Single swaps in a minibinder against a RecA-dependent nuclease

The starting design was a helical minibinder of 80 residues, set against the recombination enhancement, RecA-dependent nuclease of an unclassified Caudoviricetes phage. All structures and binding effects described here were computed, not measured.

Target sequence: MSIDYSTFAFPKGSPKIKKKVQIKNKTNKLAYKEKKRESILTDNMERCYICGSKKCDIHEIFGGCRRQKSIEHKLVIPVCRHDHSNIRNFENWLHKTAQKKFEETHTREEFIKEFGKSFI

Starting binder sequence: QEELKELLEYMKKRYEEEGNADAAASYIRFLLEVDEDDKEFIRELIKFYDEYKEKYGDLSKFSKEQRELIERLRRKYLNQ

Predicted starting complex, target first:
Amino acid sequence: MSIDYSTFAFPKGSPKIKKKVQIKNKTNKLAYKEKKRESILTDNMERCYICGSKKCDIHEIFGGCRRQKSIEHKLVIPVCRHDHSNIRNFENWLHKTAQKKFEETHTREEFIKEFGKSFI
Amino acid sequence: QEELKELLEYMKKRYEEEGNADAAASYIRFLLEVDEDDKEFIRELIKFYDEYKEKYGDLSKFSKEQRELIERLRRKYLNQ
Repeated sequence: MSIDYSTFAFPKGSPKIKKKVQIKNKTNKLAYKEKKRESILTDNMERCYICGSKKCDIHEIFGGCRRQKSIEHKLVIPVCRHDHSNIRNFENWLHKTAQKKFEETHTREEFIKEFGKSFI
Repeated sequence: QEELKELLEYMKKRYEEEGNADAAASYIRFLLEVDEDDKEFIRELIKFYDEYKEKYGDLSKFSKEQRELIERLRRKYLNQ
């Protein structure tokens, strides 16, 4: 387990707070990140799904307790910081779109089993 | 209807702000995901697709299936 604290001028505390940890050095974490870079929703993981800009994070369509299921089934999209801060405006649409895509190769019942309910 | 209109307005504004081929392609792909029976959105889709073709000349950001769907929709709504 690794918790990164920013290098902001924190009050005296754990020496780990002062570290700048930028690079992941665990093989399992690298494999996890590469698994996360595939999506059934888009062929282009290099550009924001919303606006086409280059600097993106990976957004899991279904969050919370379903986050790992989103990653497993490649229900992820690249989203820039700006559009990510507005992602709530798209949640209903993203949920429905992801479900439709999943159901091209799965049943409605399988979707509900994996994600808890139908959004359609 | 209202939620969908707001989403499309946001996407269009983002394209206007970014002003590049990837942003335009994203807006067009969003328009492709709406109900193909909605004539207002299909007219908008075809308008922006044609402008994209003219401005950038390269349709490689769209799949063959997407391009074929757009041309089918054009024939359905613009061909008399």

The binder's first two helices covered a target site built from a loop (Arg47 to Ser53) and helical residues between His82 and Lys96. On binder helix 1, Glu3 hydrogen-bonded to target Asn92, Leu7 lay against Phe90 and Trp93, and Met11 touched Ile50. Binder Tyr10 and Arg14 both reached target Asp83. On helix 2, Asp22 formed a salt bridge with target Arg47, Phe30 rested on Tyr49, Ile50 and Trp93, and Glu33 also met Trp93. Each variant was made from the best design so far, the incumbent, and compared with it.

1. According to the structural model, Leu8→Ile decreased binding to the target. Neither side chain kept a steady contact with the target from this helix 1 position. Elsewhere, binder Leu7 traded target Trp93 for Asn89 and Phe30 lost target Tyr49, while binder Met11 and Glu18 picked up Phe90 and Ser53, respectively. Isoleucine branches close to the backbone and suits a helix less well than leucine, so it may have unsettled its neighbours. The starting design remained the incumbent.

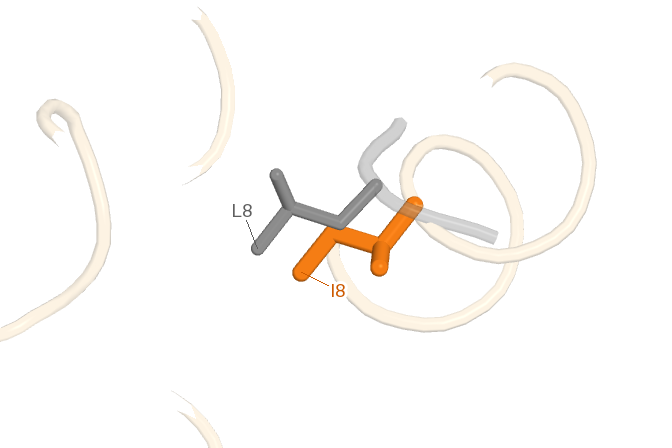
Close-up of Leu8→Ile, with the old side chain gray and the new one orange; target residues, blue in close-ups, are too distant to appear here. In every panel, a dashed line is a polar contact in that particular model; the description keeps to bonds found in a majority of the models.

2. The predicted affinity conferred by Tyr10→Asp trailed that of the incumbent. From the middle of helix 1, the tyrosine had nestled among target Ile50, Asp83, Asn86 and Phe90 and hydrogen-bonded to Asp83. The variant could not be placed reliably on the target, so its contacts were unknown. Removing the ring and bringing a negative charge near target Asp83 were both plausible costs.

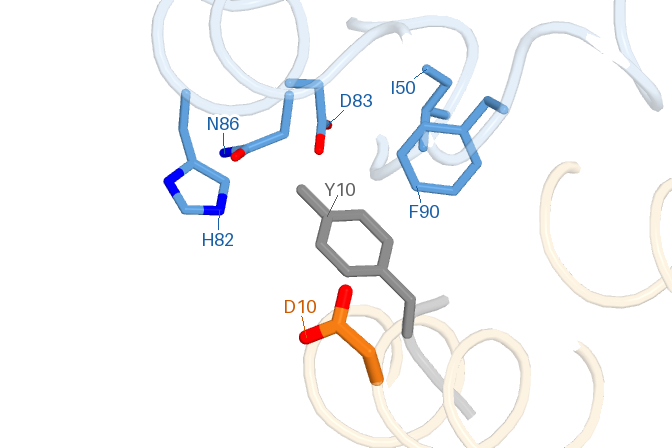
Tyr10→Asp, shown with target Ile50, His82, Asp83, Asn86 and Phe90.

3. Tyr10→Leu probably impaired binding, and by a large predicted margin. Again no trustworthy bound arrangement emerged. Leucine offered a nonpolar surface for target Ile50 and Phe90, but it lacked tyrosine's reach, its flat ring and any means of bonding to Asp83. Hydrophobicity alone seemed insufficient here, although there were no contacts to explain why leucine fared worse than aspartate.

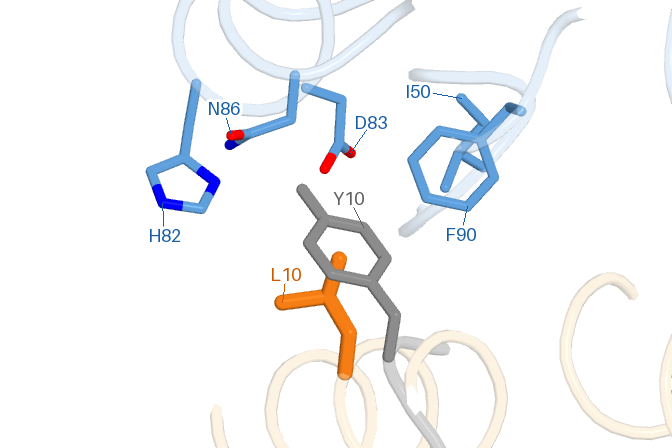
Tyr10→Leu among target Ile50, His82, Asp83, Asn86 and Phe90.

4. With Arg14→Glu, the binder was predicted to rank far below the incumbent. The arginine, a turn beyond Tyr10 on helix 1, had lain against target Cys51, His82 and Asp83 and formed a salt bridge with Asp83. The variant's position on the target was uncertain. Reversing the charge presumably turned attraction to Asp83 into repulsion, and the shorter side chain would also have covered less surface.

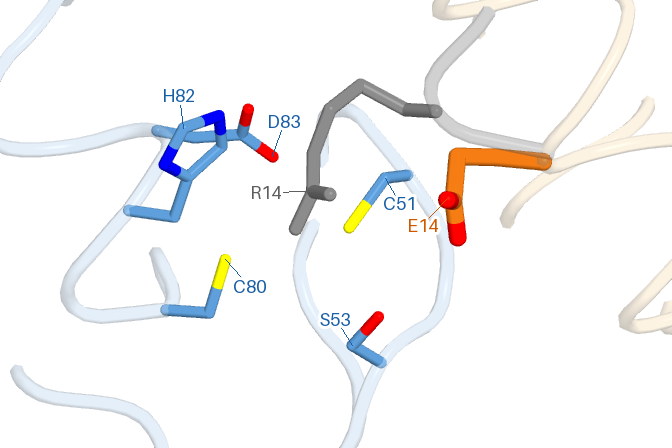
Arg14→Glu beside target Cys51, Ser53, Cys80, His82 and Asp83.

5. When Leu7→Gln was made in this binder, computed binding stayed about where it was. On helix 1, the leucine had touched target Phe90 and Trp93. Glutamine kept Phe90, gave up Trp93 and hydrogen-bonded to the backbone of target Asn89. Binder Met11 spread onto Phe90 and Trp93 and binder Asn20 reached Gly52, while Tyr10 lost target Ile50 and Phe30 lost target Tyr49. The gains and losses appeared to cancel, and the swap was not kept.

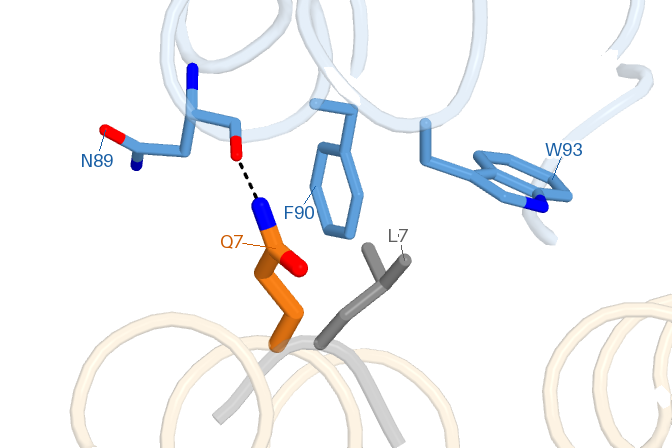
Leu7→Gln with target Asn89, Phe90 and Trp93.

6. According to the structural model, Tyr10→Phe greatly decreased binding to the target. The swap removed only the hydroxyl that had bonded to target Asp83, leaving the ring that had met Ile50 and Phe90, yet the variant found no dependable placement. This pointed to the hydroxyl as a key part of the tyrosine's contribution. Aspartate, leucine and phenylalanine all lacked tyrosine's pairing of a ring with a hydrogen-bond donor, and all had lost ground.

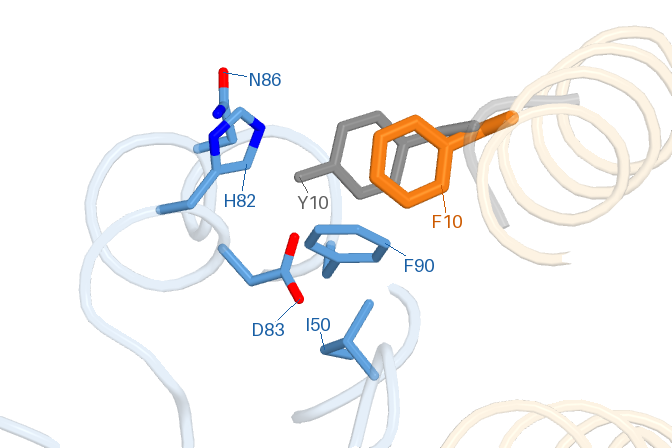
Tyr10→Phe, with the variant overlaid on the earlier design's pose, near target Ile50, His82, Asp83, Asn86 and Phe90.

7. The predicted affinity conferred by Glu3→Asp exceeded that of the incumbent. Near the start of helix 1, glutamate had touched and hydrogen-bonded to target Asn92. Aspartate, with the same charge on a side chain one methylene shorter, instead leaned on target Trp93 and formed a salt bridge with Lys96. Exchanging a neutral partner for an oppositely charged one likely accounted for the gain, perhaps helped by the contact with the tryptophan. This variant became the incumbent, and Asp3 was carried forward.

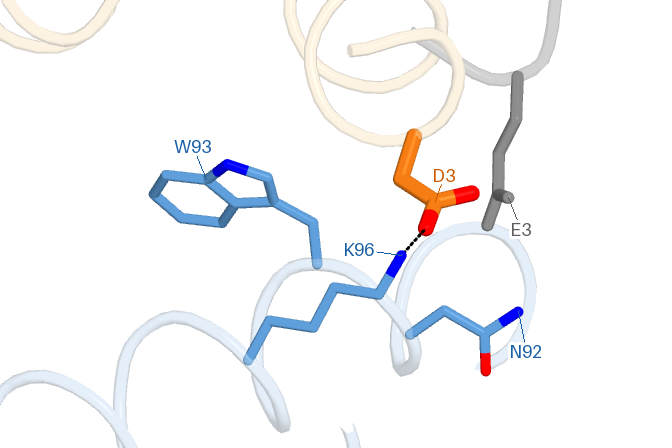
Glu3→Asp alongside target Asn92, Trp93 and Lys96.

8. Ala21→Pro probably made little difference to binding, going by the prediction. Neither residue engaged the target consistently, although binder Ser26 gained a hydrogen bond to the backbone of target Tyr49. Position 21 lay at the start of helix 2, where proline is often tolerated because its missing amide hydrogen is not needed to hold the helix together. The new bond brought no evident benefit, and alanine stayed.

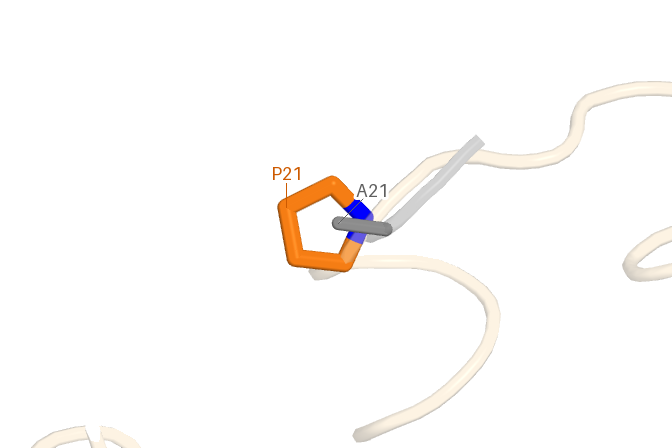
Ala21→Pro, with no target residue near enough to be drawn.

9. With Arg29→Ile, the binder was expected to rank alongside the incumbent. This helix 2 position had no lasting contact with the target before or after the swap. Although it adjoined the interface residue Phe30, consecutive side chains on a helix point in different directions, which may explain why so large a chemical change mattered so little. Arginine was retained.

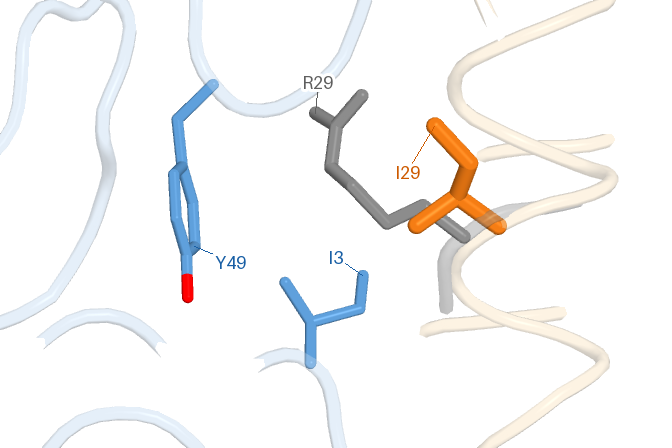
Arg29→Ile, shown with target Ile3 and Tyr49.

10. When Leu7→Pro was made, modelled binding to the target went down. Proline kept the leucine's contact with target Phe90 but not the one with Trp93. Binder Asp3 also lost Trp93 and Phe30 lost target Tyr49, while binder Met11 and Phe30 gained Phe90. Glutamine at position 7 had given up Trp93 at no net cost, so that loss alone was a weak explanation. More likely, proline strained helix 1 while offering no compensating hydrogen bond. The swap was dropped.

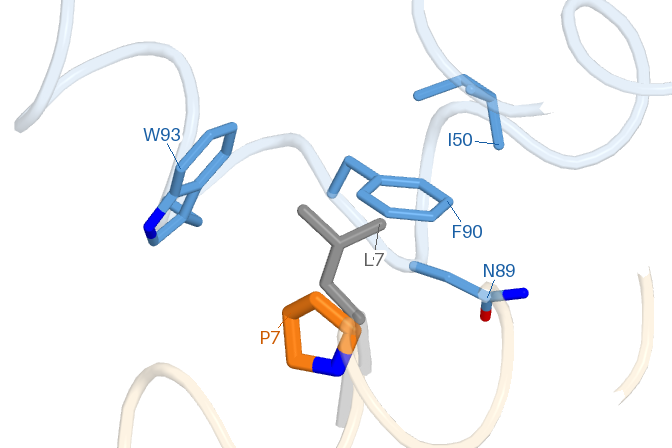
Leu7→Pro near target Ile50, Asn89, Phe90 and Trp93.

11. According to the structural model, Glu33→Leu greatly increased binding to the target. Both residues lay against target Trp93 from the far end of helix 2, so the partner stayed the same while the chemistry changed. A carboxylate is costly to shield from water, whereas leucine can cover an indole ring with nonpolar surface. The binder also shifted on the target, and its Tyr10 gained a hydrogen bond to target Asn86. The better match to Trp93 and the new seating may both have contributed. This variant, carrying Asp3 and Leu33, became the incumbent.

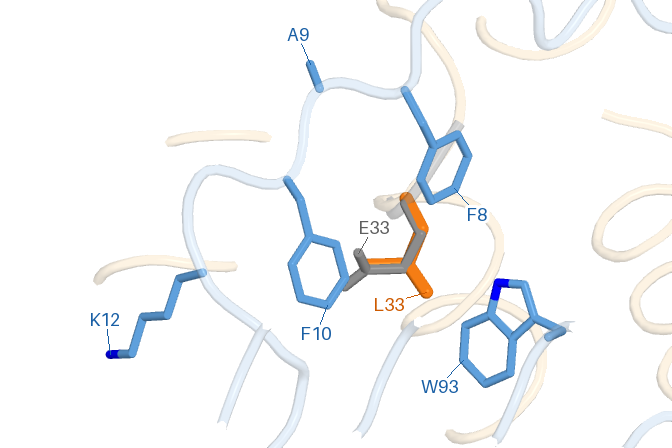
Glu33→Leu, with the old binder overlaid on the new pose, beside target Phe8, Ala9, Phe10, Lys12 and Trp93.

12. The computed affinity conferred by Leu33→Arg trailed that of the incumbent by a wide margin. Where leucine had covered target Trp93, arginine turned to Tyr49, touching it and hydrogen-bonding to its backbone. The binder moved, and its Arg14 gained a hydrogen bond to target His82, but the incumbent's backbone-to-backbone bond between binder Ala23 and target Cys51 was lost. The new polar contacts apparently could not repay these losses. Together with the glutamate result, this suggested that position 33 was better served by a nonpolar side chain than by either charge. Leucine stayed.

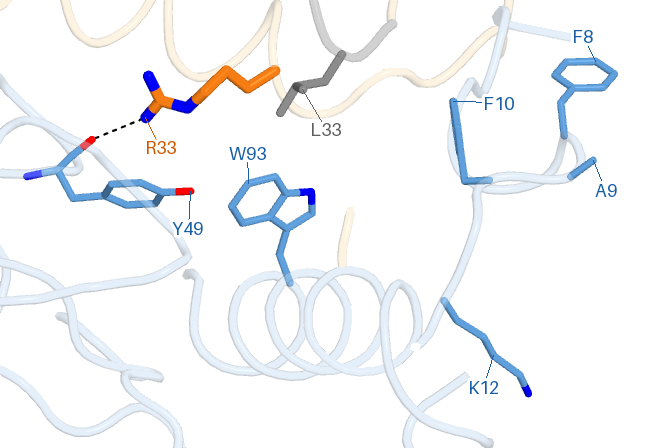
Leu33→Arg with target Phe8, Ala9, Phe10, Lys12, Tyr49 and Trp93.

13. Phe41→Tyr was predicted to make no real difference to binding. The residue sat on helix 3, and neither ring held a steady contact with the target. The binder's placement changed, but the added hydroxyl found no lasting partner across the interface, which was consistent with the neutral outcome. The incumbent stood.

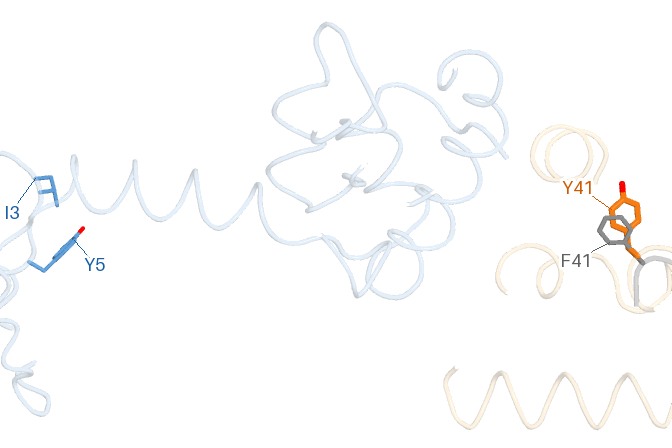
Phe41→Tyr, shown with target Ile3 and Tyr5.

14. With Leu32→Met, the binder ranked about level with the incumbent in predicted binding. Unlike its helix 2 neighbour Leu33, this residue stayed out of regular contact with the target in both forms. The binder shifted here too, but exchanging one nonpolar side chain for another of similar size seemed easy to accommodate. The swap was not carried forward.

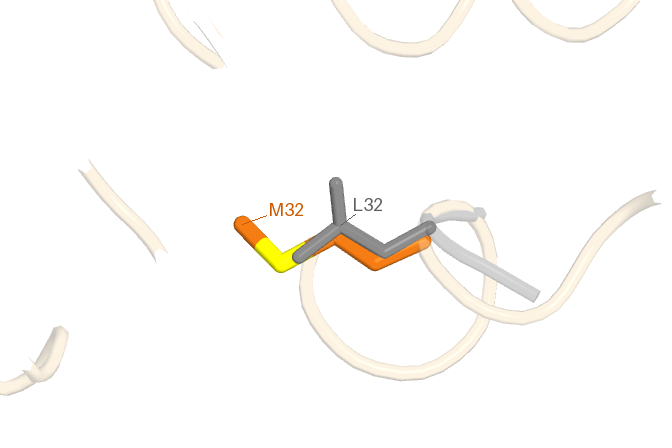
Leu32→Met, with no target residue within drawing distance.

15. When Arg14→Gly was made, predicted binding went down sharply. The arginine's salt bridge with target Asp83 and its contact with His82 disappeared, and glycine only grazed Cys51. The binder settled differently, with its Leu7, Met11 and Glu18 reaching target Asn89, Phe90 and Ser53, respectively. Meanwhile binder Asp3 and Leu4 came off Trp93, and Asp3 lost its salt bridge with Lys96. Glycine may have loosened helix 1, but since glutamate had also done badly, the simplest inference was that the long, positive side chain itself was needed. Arginine was kept.

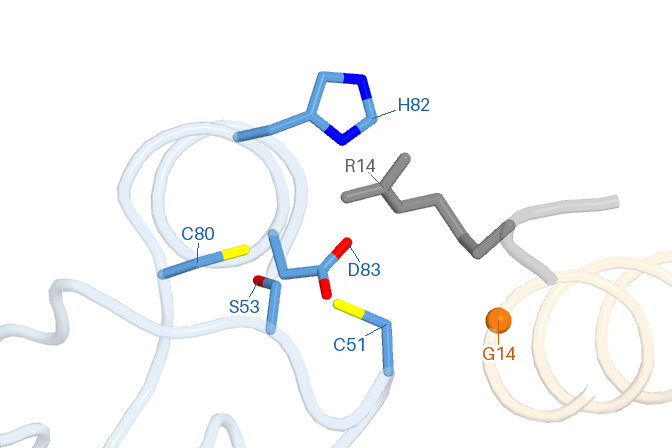
Arg14→Gly beside target Cys51, Ser53, Cys80, His82 and Asp83.

16. According to the structural model, Ser26→Asp greatly decreased binding to the target. In the incumbent, this small helix 2 residue sat against Cys51 in the target loop. No reliable complex was obtained for the variant, so the cause could only be inferred. A larger, charged side chain may have crowded the loop or been cut off from water without a positive partner. Serine was retained.

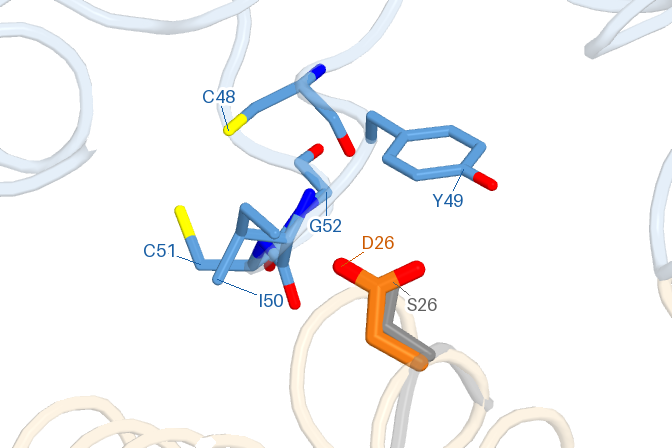
Ser26→Asp, with the variant overlaid on the earlier design's pose, near target Cys48, Tyr49, Ile50, Cys51 and Gly52.

The best design overall was variant 11, carrying Glu3→Asp + Glu33→Leu. Its predicted binding was far better than that of the starting design, and its interface was modelled with confidence.

Final binder sequence: QEDLKELLEYMKKRYEEEGNADAAASYIRFLLLVDEDDKEFIRELIKFYDEYKEKYGDLSKFSKEQRELIERLRRKYLNQ

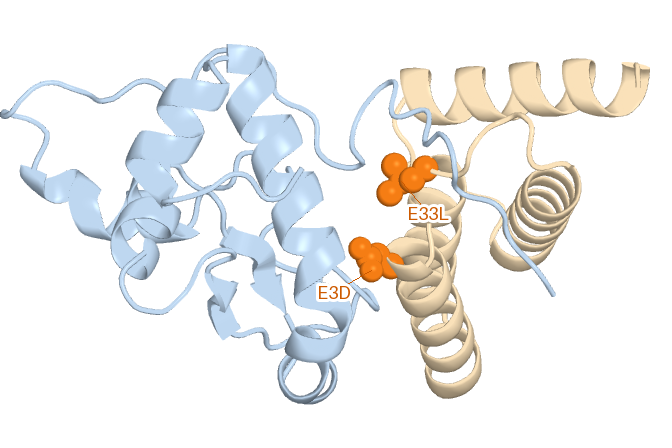
The whole final complex, with the target pale blue, the binder pale orange and the side chains from Glu3→Asp + Glu33→Leu as orange spheres.

The predictions favored a binder that held both target Asp83 and the aromatic patch of Phe90 and Trp93. At Asp83, they called for binder Tyr10, with its ring against Ile50 and Phe90 and hydrogen bonds to Asp83 and Asn86, and for the long, positive Arg14. At Trp93, they preferred nonpolar leucine at binder position 33, joined there by Leu4, Leu7 and Phe30, with a short acidic residue at position 3 to pair with target Lys96. Along the target loop, they favored keeping the small binder Ser26 against Cys51. The nearby backbone bond from binder Ala23 and the salt bridge from Asp22 to target Arg47 completed that side, though neither position was varied.

The swaps to avoid, on these predictions, were those that removed the hydroxyl at binder position 10 or the arginine at 14, or that placed a charge at 33, aspartate at 26, proline at 7 or isoleucine at 8. Position 7 accepted glutamine, and the swaps tried away from the contact surface at 21, 29, 32 and 41 left predicted binding about the same.